User: How can a nanobody grip a site where exposed leucine, phenylalanine and alanine side chains lie among acidic residues and a histidine? The target is a surface antigen from Intrasporangiaceae, possibly a single domain of it.

Target: MCRGLGLGSSASAVCSAVRSLFGPLSIGGYRAGDSGDHGAGKAADIMVDNFAEGDAIAAFVMAHAGELNVKYVIWKQRIWHPGGGWKAMADRGSPTQNHYDHVHVSVN

Starting nanobody: QLQLVESGGGLVQAGGSLRLSCTASGSITSQGWFRQGPGKEREFVAYIDVSGSTTYYADSVKGRFTISRDNAKNTLYLQMNSLKSEDTAVYYCAAITRGNIGEAVWGKGTRVTVSS

In silico complex, binder last:
């Protein structure tokens, strides 16, 4: 149930899957004017209050990446692509920019 | 259609232990335990991945609760030790079926009451 979020079909499926299992989490991600996946409705930002929940959500999305059409996941300053492992990302200067308060999911 | 049946809830004294069970009628991939306390929103308790080997716990239960799975019995467990009054809630198991990831199946819940 991800109506009104501006997400395309694959990103909405991520939102629905996560909310169905983990409850009514704050999920966003559409950003008008953004040149990347957020602007195209192909990214979901899943807000979390703690690392354990974020770890579980990321693991869930990764375990179902094929079914959810996942391109990549960013969580705790690391990026994951299907078929690969977690890779460290450069420090972007804040916990929010480094994805310590949300799980980012981009879809194909 | 997948069904999930929780059992093992009840009244227990603070410091005590309970084991919850969740038996699935069919094949499942991802699953977890959630709870809803009086006047509160439903919250994440524990998650076990499709492999059965990777587990995650809410900070409020870490070190006291253990999630596990018996794949031969299609049964998910939550061992709850050192129970506190704050653990009083209806506990739900939830699971994703293969091919229907957008809609998790939830049990009806089992009530746990921790008396002080």

Expert: It has to cover the greasy, mostly helical surface without stranding polar groups away from water. All structures and binding outcomes here are computer predictions, not measurements. Numbering is sequential along each chain, with no antibody scheme, and each design is made from the best so far, the baseline.

User: Would N100R/I101F help or hurt the interaction?

Expert: It is predicted to hurt, so the baseline stays. Binder Phe101 keeps isoleucine's contacts with target Ala17, Phe60, His64 and Leu68 and adds Glu67. Binder Asn100 only grazes Glu67, and arginine finds no steady partner. These contacts don't explain the decline.

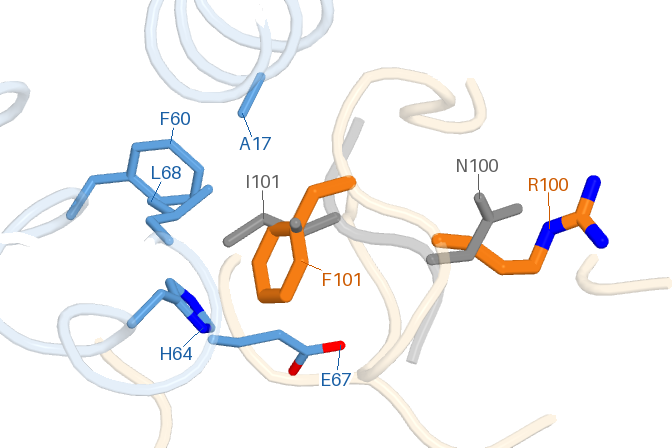
I101F/N100R near target Ala17, Phe60, His64, Glu67 and Leu68, with old side chains gray, new ones orange and target residues blue. Each close-up shows one of several predicted models, with close polar atoms joined by dashes; the description keeps to bonds found in a majority of the models.

User: Does Y56W/A94E retain, exceed or fall short of the baseline's binding?

Expert: It falls far short in the prediction, with no reliable pose. In the baseline, binder Tyr56 rests on target Asp55, Ala56 and Ala59, and binder Ala94 brushes target Leu21. A bulkier ring or a charge beside leucine could be responsible.

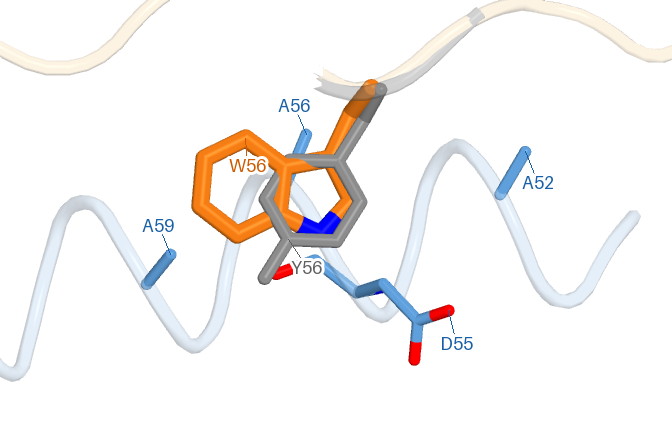
Y56W overlaid on the baseline pose, near target Asp55, Ala56 and Ala59.

User: After S30Y/Y47L, how well does the nanobody bind?

Expert: Probably about as well as before, by the prediction, and neither mutation is kept. Binder Tyr30 lies against target Phe60 and His64 but lacks serine's hydrogen bond to the histidine. Binder Leu47 keeps target Phe22 while losing Ala56 and Phe60. Gains and losses may cancel.

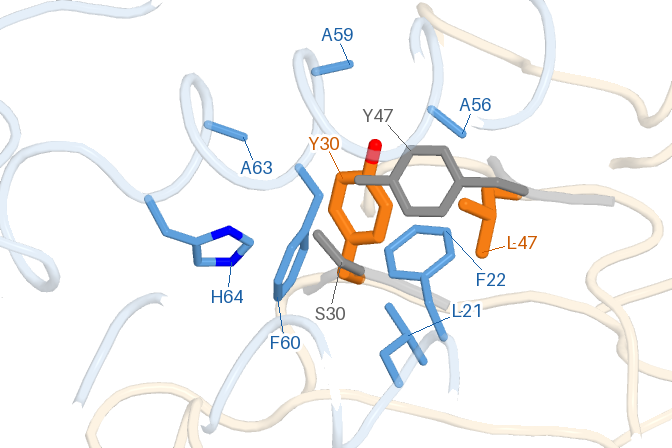
S30Y/Y47L with target Phe22, Ala56, Phe60 and His64.

User: Does Y47H/N100L leave affinity intact?

Expert: No, predicted affinity drops sharply, and no dependable pose emerges. Binder Tyr47 normally covers target Phe22, Ala56 and Phe60, a nonpolar patch that may suit the smaller, more polar histidine poorly. Binder Asn100 is peripheral, but its mutation could contribute.

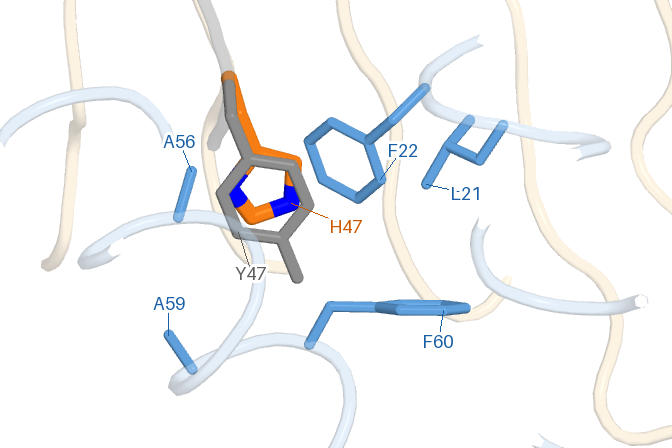
Y47H overlaid on the baseline pose, near target Phe22, Ala56 and Phe60.

User: Evaluate the effect of S30T/A104T on affinity.

Expert: Computed affinity decreases greatly, and the pose is uncertain. Binder Ala104 sits against target Ser20 and Leu21, its backbone hydrogen-bonded to Ser20, so a branched side chain may not fit. Binder Thr30 might also disturb serine's bond to target His64.

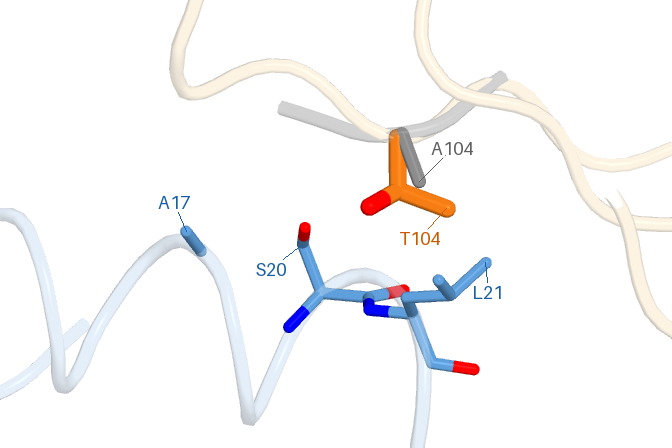
A104T overlaid on the baseline pose, near target Ala17, Ser20 and Leu21.

User: Does Y56L/I101M tend to improve or spoil binding?

Expert: It seems to do neither in the model, so the baseline stands. The pose shifts, with binder Leu56 keeping target Ala56 but trading Asp55 and Ala59 for Phe22, Ala52 and Glu53. Binder Met101 exchanges target Ala17 for Glu67, and binder Ala104 loses its hydrogen bond. The hydrophobic replacements apparently permit a comparable fit.

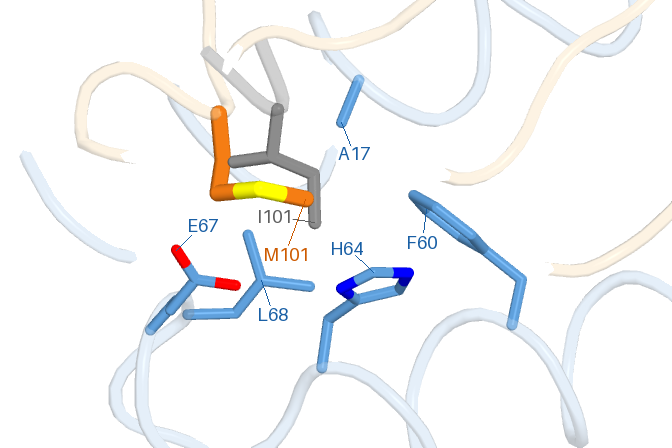
I101M with target Ala17, Phe60, His64, Glu67 and Leu68.

User: Would S30E/I96T help or hurt?

Expert: It is predicted to help, and becomes the baseline. Binder Glu30 preserves serine's contact with target Phe60 and hydrogen bond to His64, and its longer chain also lies against that histidine. Binder Thr96 keeps target Phe60 and adds Leu21, while the backbone of binder Ile101 gains a hydrogen bond to target Ser20. These gains may outweigh binder Phe34 and Tyr56 losing target Leu21 and Ala59, respectively, though neither mutation can be credited alone.

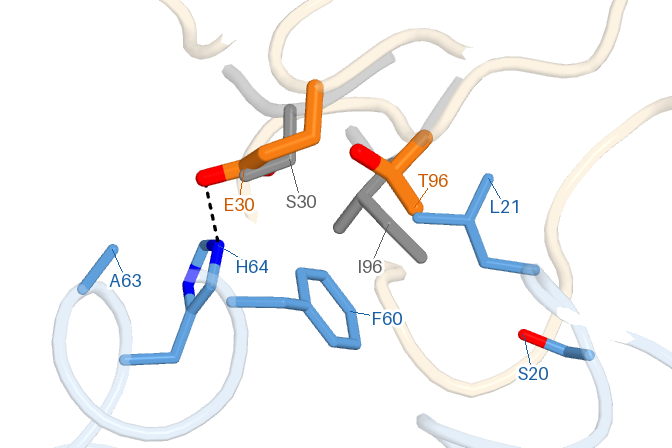
S30E/I96T with target Ser20, Leu21, Phe60 and His64.

User: Determine whether Y56T/A95R retains, exceeds or falls short of this baseline's binding.

Expert: Predicted binding falls far short. Binder Thr56 keeps target Asp55 and Ala56 and adds Ala52, while binder Arg95, like alanine, hardly reaches target Leu21. The backbone bond to target Ser20 moves from binder Ile101 to Gly102. Such modest changes leave the large loss unexplained.

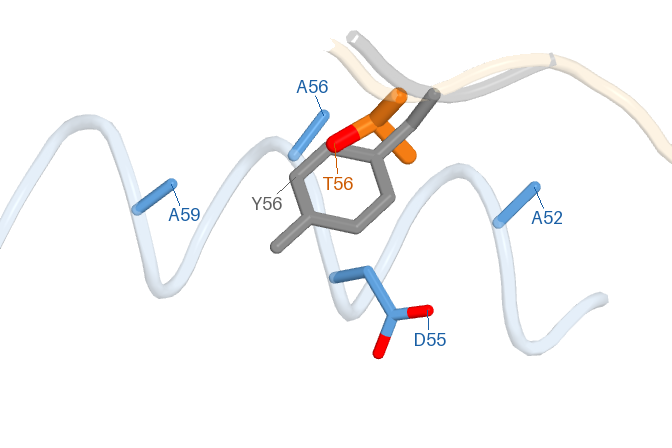
Y56T with target Ala52, Asp55 and Ala56.

User: How well does the nanobody bind after Y47R/I101N?

Expert: Much less well is the prediction, with no trustworthy pose. Binder Tyr47 and Ile101 both cover target Phe60, and reach Phe22 and Leu68 respectively. Charged or polar replacements probably pay to shed water there and get little back.

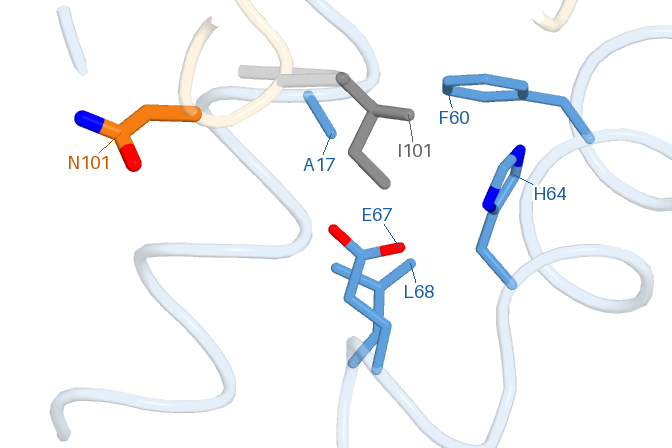
I101N overlaid on the baseline pose, near target Phe60, His64 and Leu68.

User: Is affinity intact with A94F/A104L?

Expert: No, modelled affinity drops steeply, and the nanobody has no clear placement. Both binder alanines lie near target Leu21, Ala94 only marginally. Enlarging them may force the surfaces apart and break the backbone bond from binder Ala104 to target Ser20.

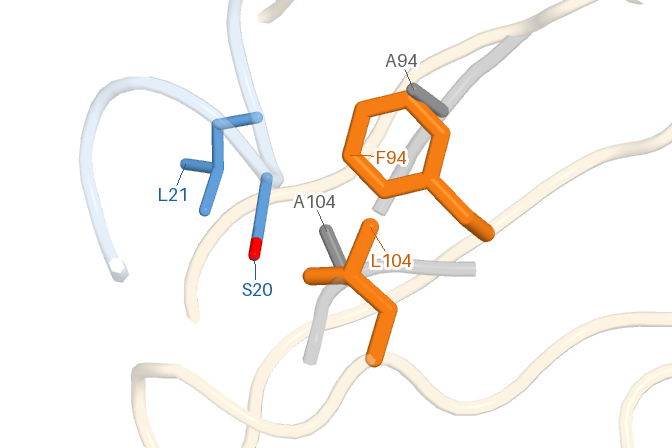
A94F/A104L with target Ser20 and Leu21.

User: Evaluate what Y56R/A104I does to affinity.

Expert: Predicted affinity decreases greatly, again without a reliable pose. Arginine might seem suited to replace binder Tyr56 beside target Asp55, but nothing supports a salt bridge. Binder Ile104 may crowd target Ser20 and Leu21, consistent with the earlier threonine and leucine designs.

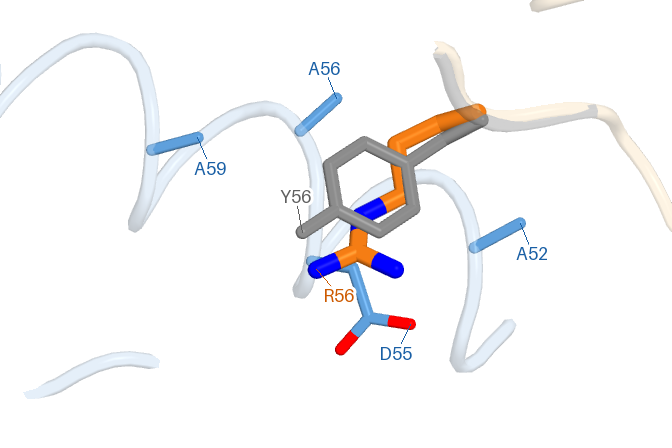
Y56R overlaid on the baseline pose, near target Asp55 and Ala56.

User: Tell me whether E30D/G102L tends to improve or spoil binding.

Expert: Neither, as computed, and the pair is not adopted. Binder Asp30 reproduces glutamate's contacts with target Phe60 and His64, hydrogen bond included. Binder Gly102 only skims target Ser16, Ala17 and Ser20, whereas leucine settles on Ala13 and Ala17, yet the pair brings no net gain.

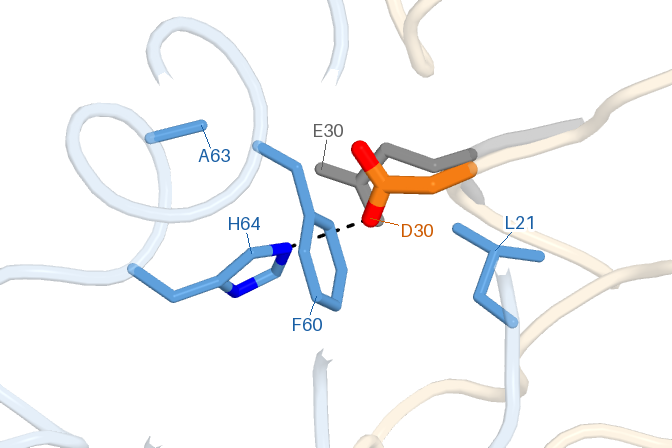
E30D with target Phe60, Ala63 and His64.

User: Would Y47W/A104H help or hurt the interaction?

Expert: It is expected to hurt badly, leaving no credible pose. Tryptophan enlarges binder residue 47 over target Phe22 and Phe60, while histidine puts a ring where binder Ala104 meets target Ser20 and Leu21. Either could cause crowding.

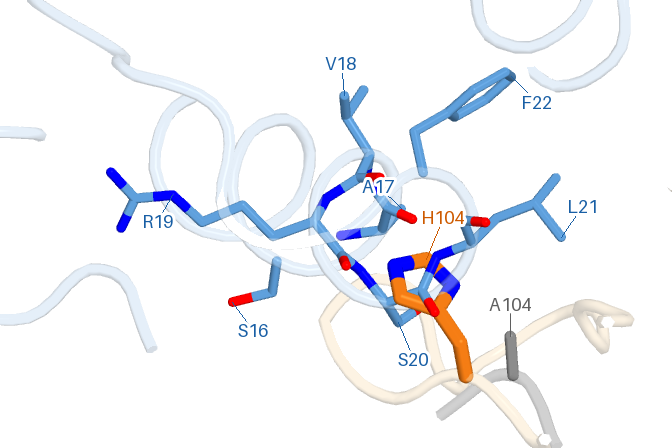
A104H overlaid on the baseline pose, near target Ala17, Ser20 and Leu21.

User: Does Y47W/A95M match, exceed or fall short of the baseline?

Expert: Its predicted binding falls far short. Binder Trp47 keeps tyrosine's partners and adds target Leu21, which binder Met95 scarcely touches. Binder Ile101 loses its bond to target Ser20, hardly a full explanation. Since Trp47 allows a pose here, His104 is the likelier reason the previous design lacks one.

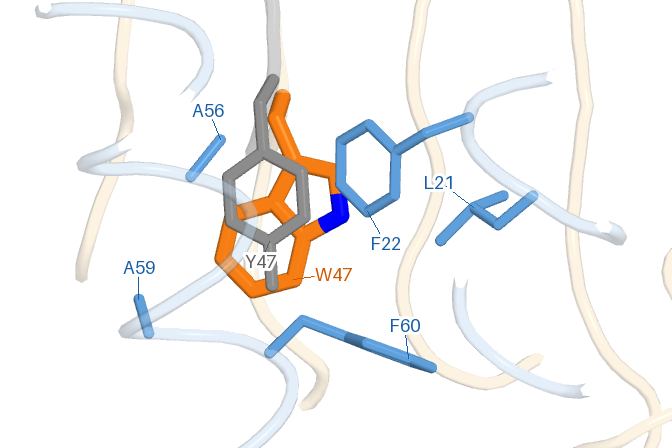
Y47W with target Leu21, Phe22, Ala56 and Phe60.

User: After I28T/G102L, how well does it bind?

Expert: Probably better than before, the model indicates, and this becomes the baseline. Binder Leu102 lays a hydrophobic side chain on target Ala13 and Ala17, where glycine offers none. Binder residue 28 has no lasting target contact either way. Leucine's packing is a plausible cause, but E30D/G102L is neutral, so either Asp30 offsets a benefit or Thr28 contributes indirectly.

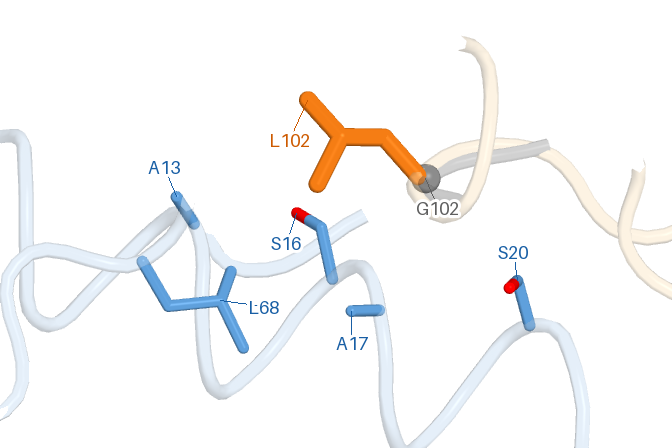
G102L with target Ala13, Ser16, Ala17 and Ser20.

User: Does Y47Q/Y56V leave affinity intact?

Expert: No, computed affinity drops a long way. Binder Gln47 hydrogen-bonds to the backbone of target Ala56 but abandons Phe22 and Phe60, while binder Val56 keeps target Asp55 and Ala56. Binder Phe44 and Thr96 also lose contacts. The polar bond seems poor compensation for the lost packing.

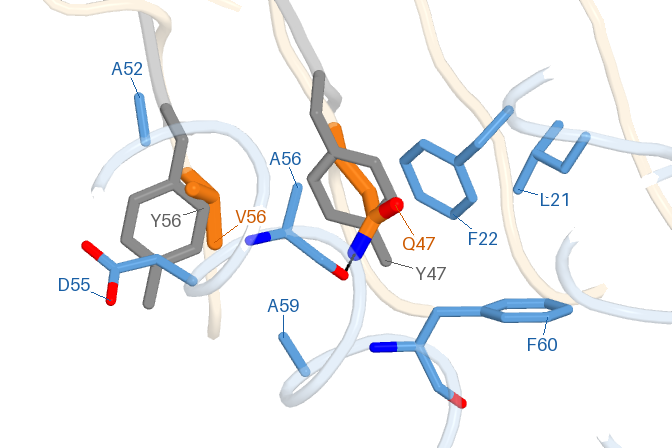
Y47Q/Y56V with target Phe22, Asp55, Ala56 and Phe60.

User: Evaluate the effect of T96F/E103S.

Expert: Predicted affinity decreases, so neither is kept. Binder Phe96 adds target Ala17, but binder Ile101 loses both Ala17 and its bond to target Ser20, and binder Tyr47 leaves target Phe60. The new ring may displace its neighbors. Binder residue 103 only grazes Ser20 in either form.

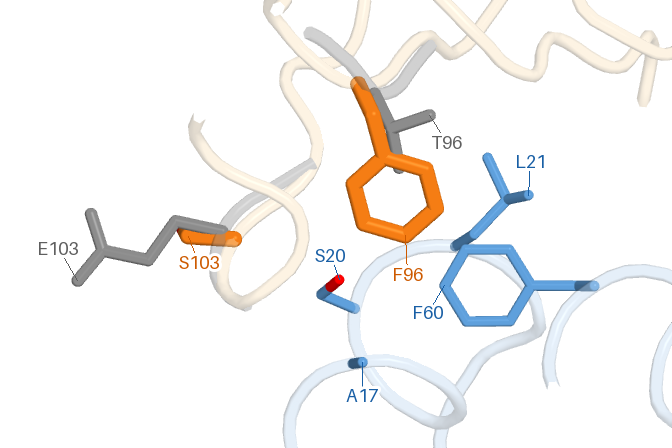
T96F/E103S with target Ala17, Ser20, Leu21 and Phe60.

User: Does T54I/T96V tend to improve binding or spoil it?

Expert: It is predicted to do neither, and the baseline stays. Binder Val96, shaped much like threonine, keeps target Leu21 and Phe60, although binder Ile101 loses Phe60 and its bond to target Ser20. Binder residue 54 makes no steady contact before or after.

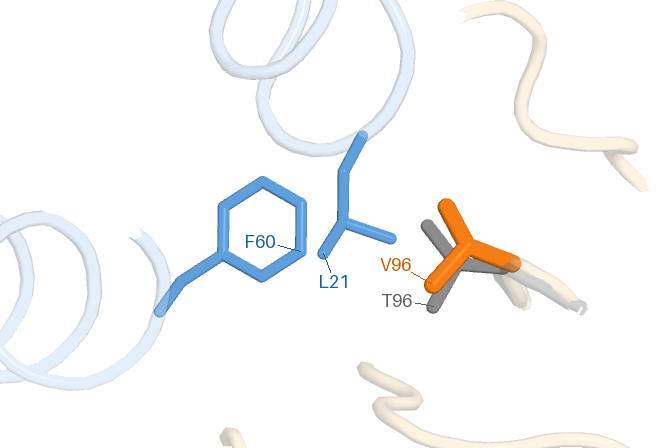
T96V with target Leu21 and Phe60.

User: Which design is best overall?

Expert: The one carrying I28T/S30E/I96T/G102L, which has a confidently modelled interface and is predicted to bind far better than the start.

Its sequence: QLQLVESGGGLVQAGGSLRLSCTASGSTTEQGWFRQGPGKEREFVAYIDVSGSTTYYADSVKGRFTISRDNAKNTLYLQMNSLKSEDTAVYYCAATTRGNILEAVWGKGTRVTVSS

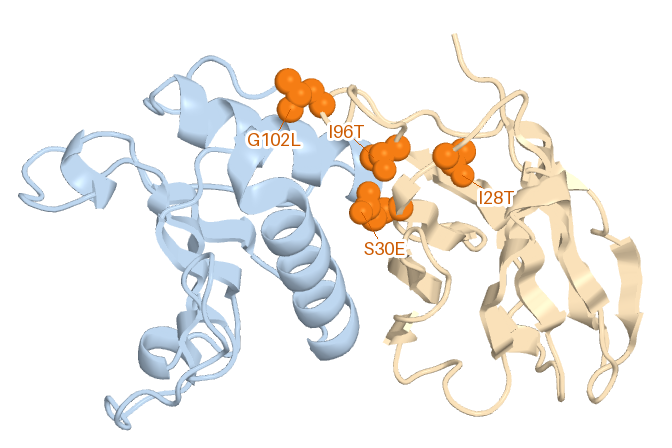
The final complex, with the target pale blue, the binder pale orange and the I28T/S30E/I96T/G102L side chains as orange spheres.

User: What does this target want from a binder?

Expert: The predictions favor well-fitted nonpolar cover over target Leu21, Phe22, Ala56 and Phe60, supplied by binder Phe34, Phe44, Tyr47, Tyr56, Ile101 and Trp106, with a compact threonine or valine at 96. Around that core, they favor binder Glu30 bonding to target His64, binder Leu102 on target Ala13 and Ala17, and a small Ala104, whose backbone joins that of binder Ile101 in bonding to target Ser20.

They disfavor designs that enlarge binder Ala94, Ala95 or Ala104, put strongly polar residues at 47 or 101, or add larger rings at 47, 96 or 101. Tyrosine is the safest choice at binder positions 47 and 56, where only leucine appears as a replacement without a large predicted loss. Because every mutation comes with a partner, these single-position preferences remain inferences.